The target is the protein TusB.

Target sequence: MSTLHIFSKPLAYYDSTQLENIIKDTDKVLLVGDACYAAKQYMQLNDSLLLLLEDAHARAIKLSLGQTLINYDEFVALTLSTNQSITW

Starting minibinder sequence: NPDLDIRRDVLTKPDPALHRVVAHLLKKAGVKDFRIDKDGNLDAPPFDPVVIEVDGQPVTVTLQPDPDDPNVWRFTIETGGRVRIYLMRKRRQ

The two are predicted to dock like this:
Amino acid sequence: MSTLHIFSKPLAYYDSTQLENIIKDTDKVLLVGDACYAAKQYMQLNDSLLLLLEDAHARAIKLSLGQTLINYDEFVALTLSTNQSITW
Amino acid sequence: NPDLDIRRDVLTKPDPALHRVVAHLLKKAGVKDFRIDKDGNLDAPPFDPVVIEVDGQPVTVTLQPDPDDPNVWRFTIETGGRVRIYLMRKRRQ
């Protein structure tokens, strides 16, 4: 069972200890909006991190190892291929 | 059941990420005049099934009023033998 977790705010907005308990290794993590600024911090929750291309480009985000841009088609495909999605 | 997946979460609270997904699909389906407000209320013309391409795969989308609630849109997405339905409130004027 796989979940797509979608974050739109900086990681400091959330209780990261709680998130580490909820997010499973089989889950996907996608950053949109202002969450993209905290991509480095979000790596503590998942080894492979996805960022929405339009949002990351609008914020001039520079990717690090383990971070991948996805476009809108890939975003839609990801929501359809996971069992559920949660927007935090 | 992977053949049918009804996502009712949209009716219980706004989900901006899902609104962006729906907006993308509406644009690809050729819907020129639609609006999704910050609360997730949808204003769009209904349409019969339209086949579009998403990430290299055929996806069929349909927008019709929900048969059980006249204030709700039923946005149906079919791909790879799976059916997903998003329920969204109609935007009031």

All structures and outcomes described here are computed, and none has been measured in the laboratory.

## Mutant 1: His24Phe

His24Phe, in the binder's first helix, ranks about level with the starting design, which remains the current lead. Histidine rests against target Tyr72 and Val76 and hydrogen-bonds to Asp73. Phenylalanine touches the same residues but cannot form that bond, and added packing may offset the loss.

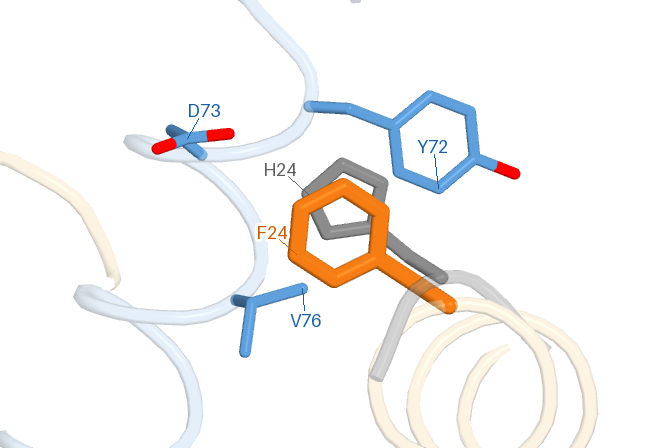
His24Phe beside target Tyr72, Asp73 and Val76, with the old side chain gray, the new one orange and target residues blue. Throughout, dashed lines are the polar contacts of just the one model drawn; the text follows the consensus of the predictions, so the two can differ.

## Mutant 2: His24Tyr

With His24Tyr, predicted affinity is essentially unchanged, and the current lead stays. Tyrosine preserves both the hydrogen bond to target Asp73 and the packing against Tyr72 and Val76, so it seems to do much the same job as histidine.

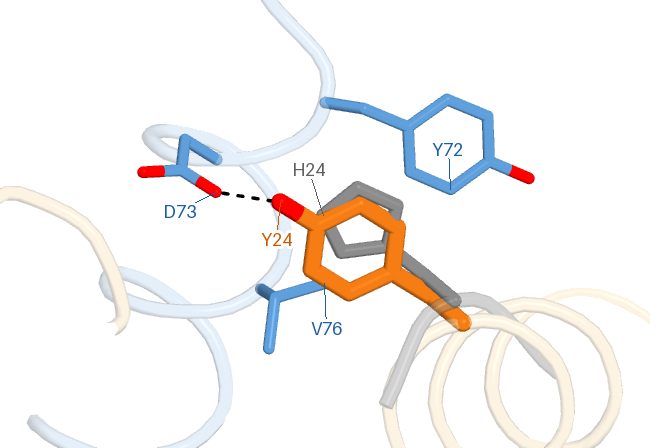
His24Tyr beside target Tyr72, Asp73 and Val76.

## Mutant 3: Val21Met

Val21Met, also in the first helix, is predicted to bind far more tightly and becomes the current lead. Valine contacts Phe75 and Val76 on a target helix, while methionine also reaches target Thr79. Its longer, flexible side chain probably fills this largely nonpolar surface better. Elsewhere, binder Arg7 meets target Gln84, and binder Ala17 trades target Ile6 for Val32 and Phe75.

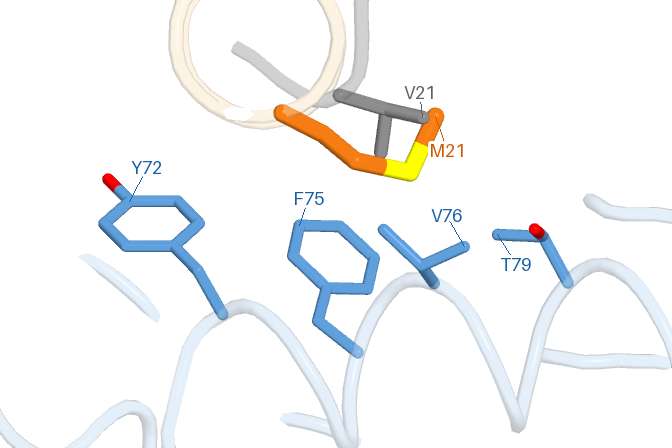
Val21Met with target Tyr72, Phe75, Val76 and Thr79.

## Mutant 4: Lys28Ala and Val54His

Lys28Ala in the first helix and Val54His in the fourth strand together rank far lower, and neither is kept. Alanine gives up the salt bridge to target Asp73. Histidine touches target Asp73 and Val76 as valine does, but neighboring binder Asp55 loses its packing and backbone hydrogen bond to Asp73. A looser hold on that aspartate is a likely cause, though the two changes cannot be judged separately.

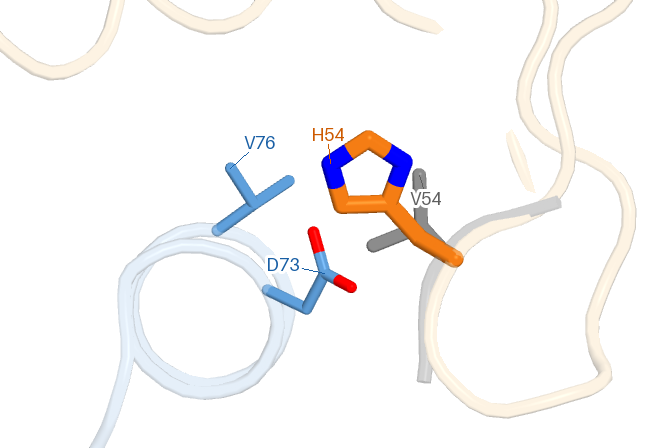
Val54His with target Asp73 and Val76.

## Mutant 5: His24Tyr with Met21 present

His24Tyr, now made in the Met21 design, performs about as well as the current lead and is not kept. Either ring lies against target Tyr72 and hydrogen-bonds to Asp73, consistent with an even exchange.

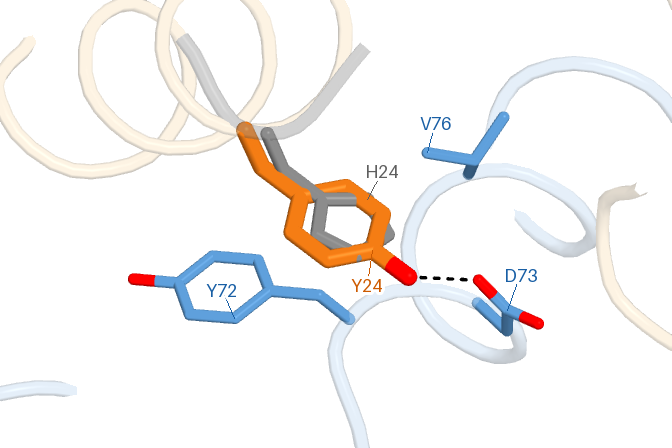
His24Tyr near target Tyr72, Asp73 and Val76.

## Mutant 6: Pro14Gln and His24Tyr

When the loop change Pro14Gln accompanies His24Tyr, predicted affinity rises, and both enter the current lead. Proline has no lasting target contact, whereas glutamine grazes target Lys9 and Thr87. Tyrosine keeps histidine's partners. Binder Arg84 gains packing against target Thr79, while binder Asp15 loses its packing against target Thr87. Since His24Tyr alone is neutral in this background, the gain appears to need Gln14, although its faint contacts hardly explain why.

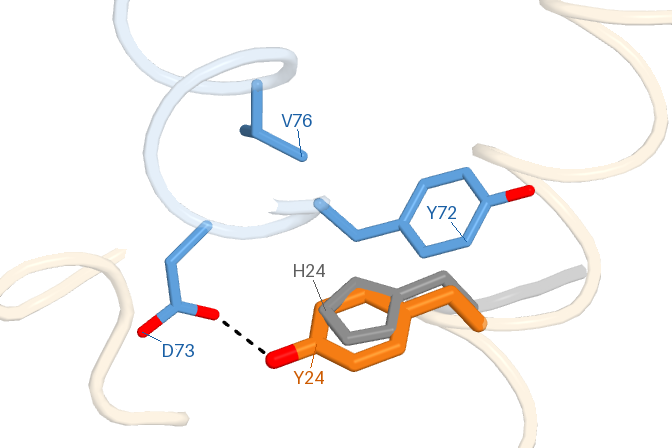
His24Tyr with target Tyr72, Asp73 and Val76.

## Mutant 7: Leu18Met

Leu18Met, in the first helix, leaves the ranking about where it was and is set aside. Both side chains sit against target Ile6 and Phe75, a hydrophobic patch that seems to accept either of these similarly sized residues.

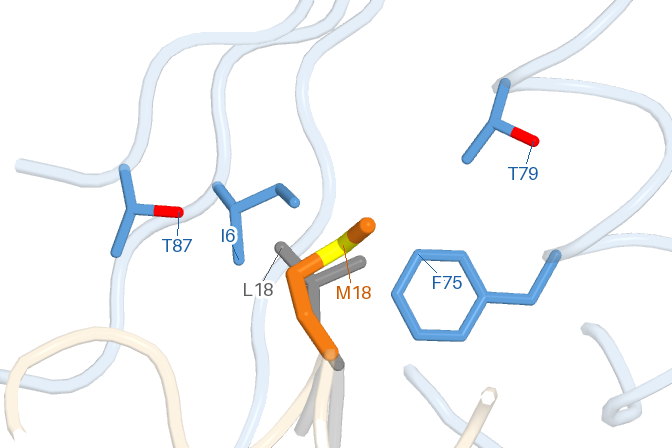
Leu18Met among target Ile6, Phe75, Thr79 and Thr87.

## Mutant 8: Asp9Thr and Arg84Lys

Asp9Thr in the first strand and Arg84Lys in the seventh make little difference to predicted affinity, so the current lead stands. Threonine loses aspartate's marginal contact with target Ser85. Arginine hydrogen-bonds to the backbone of target Thr79, Leu80 and Thr82 and lies against Thr79 and Leu80, while lysine only brushes Leu80. The contacts do not explain why these losses are tolerated.

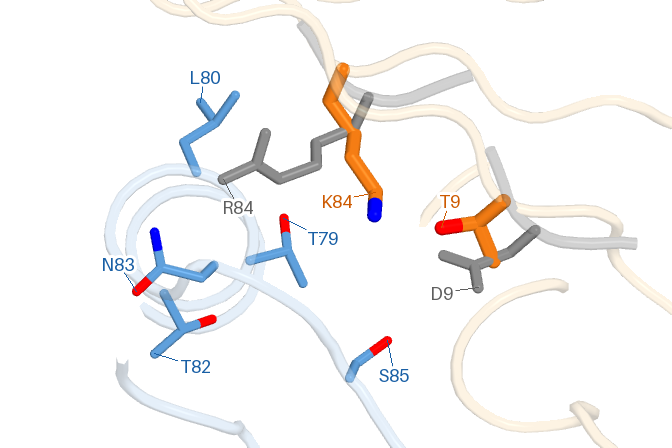
Arg84Lys and Asp9Thr with target Thr79, Leu80, Thr82, Asn83 and Ser85.

## Mutant 9: Ala17Pro and Thr79Ser

Combining Ala17Pro in the binder's first helix with Thr79Ser in its sixth strand outperforms the current lead in silico, and both changes carry forward. Alanine contacts target Val32 and Phe75, whereas proline settles against Ile6, Val32 and Thr87 on the target's strands. Serine retains only a trace of threonine's contact with target Leu80, and binder Arg84 stops packing against target Thr79. Proline is often tolerated near the start of a helix, and its ring may fit this surface well, but neither change is tested alone.

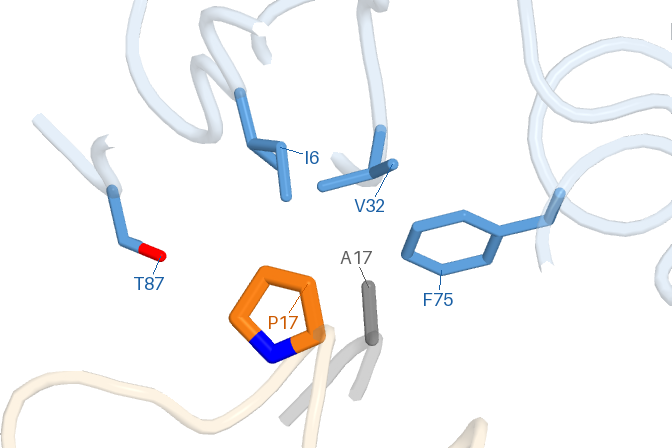
Ala17Pro with target Ile6, Val32, Phe75 and Thr87.

## Mutant 10: Leu25Trp and Val54Trp

With Leu25Trp in the first helix and Val54Trp in the fourth strand, predicted affinity falls sharply, and the pair is dropped. Position 25 still touches target Val76, while position 54 keeps Val76 but exchanges Asp73 for Ala77 and Leu80. Despite some new contacts, binder Pro17, Leu18 and Met21 lose target Thr87, Phe75 and Val76, respectively. The bulky rings may keep the helix from seating properly.

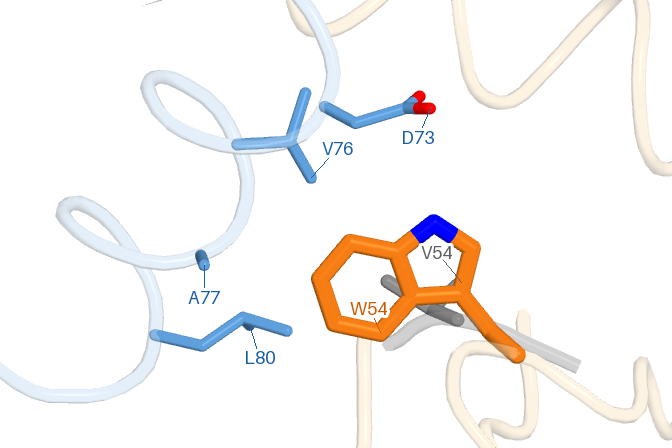
Val54Trp with target Asp73, Val76, Ala77 and Leu80, the old binder overlaid on the new pose.

## Mutant 11: Gln14Asn and Leu25Tyr

The mutant carrying Gln14Asn and Leu25Tyr is predicted to bind much more weakly and is discarded. Asparagine, like glutamine, only skims target Thr87, and tyrosine keeps leucine's contact with target Val76. However, binder Leu18 parts from target Ile6 and Phe75, and binder Asp55 loses its backbone hydrogen bond to target Asp73. Excess bulk at position 25 is again a plausible cause.

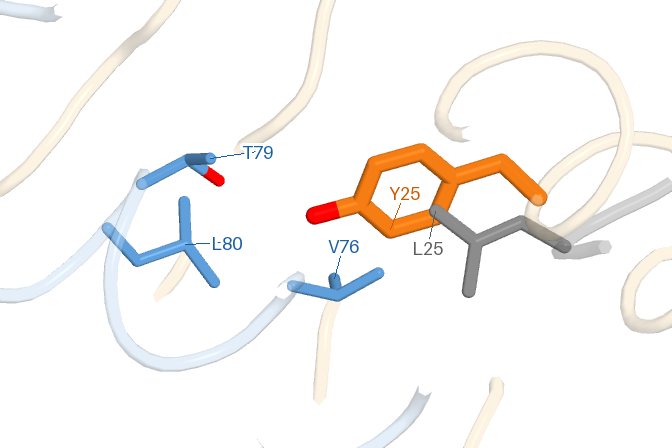
Leu25Tyr with target Val76, Thr79 and Leu80.

## Mutant 12: Asp15Leu

Asp15Leu, in the loop before the first helix, ranks lower and is not kept. Aspartate hydrogen-bonds to target Thr87, while leucine has no polar side-chain group and finds no stable partner. Losing that bond probably outweighs the contacts gained by binder Arg82 and Arg84.

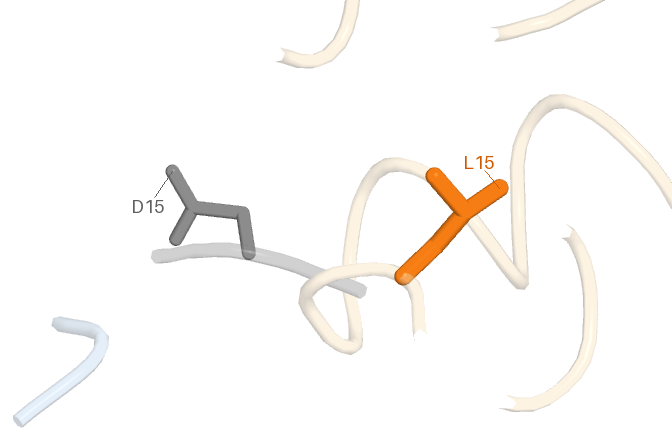
Asp15Leu, with the old binder overlaid on the new pose and no target residue near enough to draw.

## Mutant 13: Asp15Asn and Leu25Tyr

Together, Asp15Asn and Leu25Tyr underperform in silico by a wide margin, leaving the current lead in place. Asparagine touches target Thr87 without aspartate's hydrogen bond. Tyrosine stays on target Val76, but binder Met21 loses that residue, and binder Leu18 loses target Ile6 and Phas75 contacts. Every mutant with an aromatic residue at position 25 disturbs this helix's packing, which suggests crowding, although each carries a second change.

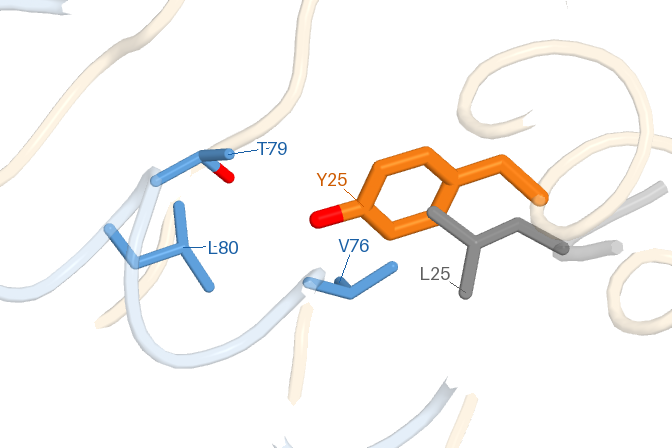
Leu25Tyr near target Val76, Thr79 and Leu80.

## Mutant 14: Asp55Asn

Predicted affinity holds steady with Asp55Asn, a binder loop change that is not adopted. Asparagine keeps the packing and backbone hydrogen bond to target Asp73 while removing a negative charge near target Glu74. Any repulsion there apparently costs little.

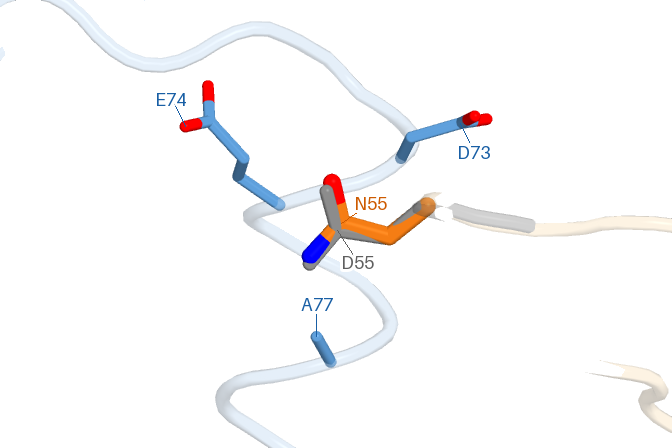
Binder Asp55Asn with target Asp73, Glu74 and Ala77.

## Mutant 15: Asp55His and Arg84Tyr

A binder with Asp55His and Arg84Tyr is predicted to bind more weakly, so neither change stays. Histidine maintains the backbone bond to target Asp73 and adds contact with Glu74. Tyrosine retains arginine's hydrogen bonds to the backbone of target Thr79 and Thr82, loses the one to Leu80, and adds packing against Thr79. Mutant 8 tolerates losing that bond, so the contacts offer no clear explanation.

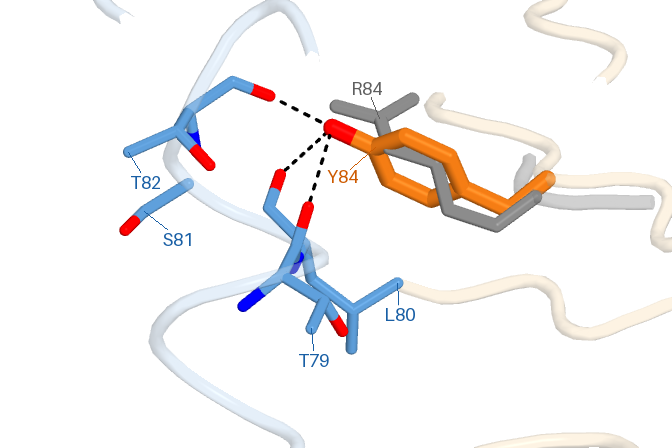
Arg84Tyr with target Thr79, Leu80, Ser81 and Thr82.

## Mutant 16: Arg20Asn and Ser79Leu

Arg20Asn in the first helix and Ser79Leu in the sixth strand rank about even with the current lead and are not retained. Asparagine still touches target Tyr72 but lacks arginine's hydrogen bond to it and its salt bridge to target Asp55. Leucine meets target Leu80 more fully than serine does. The effects may cancel, or both may be small.

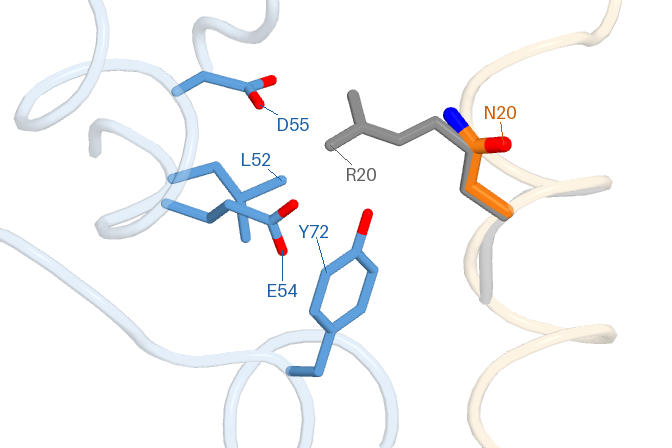
Arg20Asn with target Leu52, Glu54, Asp55 and Tyr72.

## What the predictions favor

The best design overall is mutant 9, which ranks far higher than the start and carries Pro14Gln, Ala17Pro, Val21Met, His24Tyr and Thr79Ser.

Final sequence: NPDLDIRRDVLTKQDPPLHRMVAYLLKKAGVKDFRIDKDGNLDAPPFDPVVIEVDGQPVTVTLQPDPDDPNVWRFTIESGGRVRIYLMRKRRQ

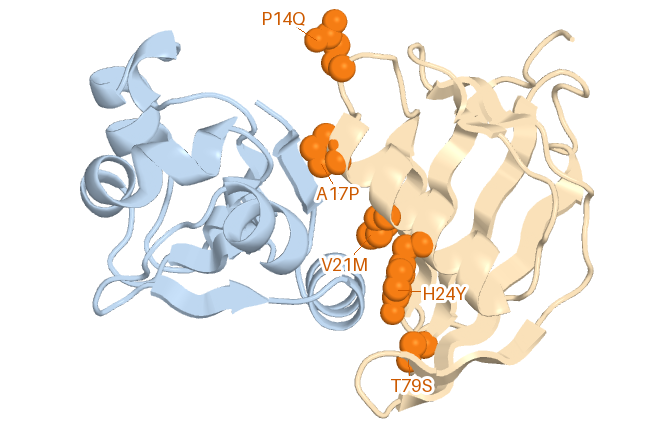
The final complex, with the target pale blue, the binder pale orange and side chains that differ from the start as orange spheres.

The predictions favor a binder helix with a closely fitting nonpolar face. Met21, against target Phe75, Val76 and Thr79, has the clearest support. Around it, the preferred binder residues are leucine or methionine at 18, leucine at 25 and valine at 54 on a nearby strand. Pro17, facing the target's strands, and Gln14 are each favored as part of a pair.

At the polar edge, the favored design keeps binder Asp15 bonded to target Thr87 and holds target Asp73 through Lys28, Tyr24 and a backbone bond at binder position 55. Position 24 accepts several aromatic rings, and 55 accepts asparagine. Binder Ile77, Arg82 and Arg84 cover target Leu80, although Arg84, like Arg20, can be replaced in some pairings at little predicted cost.

The models argue against leucine at binder position 15 and, on the evidence of paired changes, against aromatic bulk at 25, large rings at 54, removing Lys28, and combining His55 with Tyr84.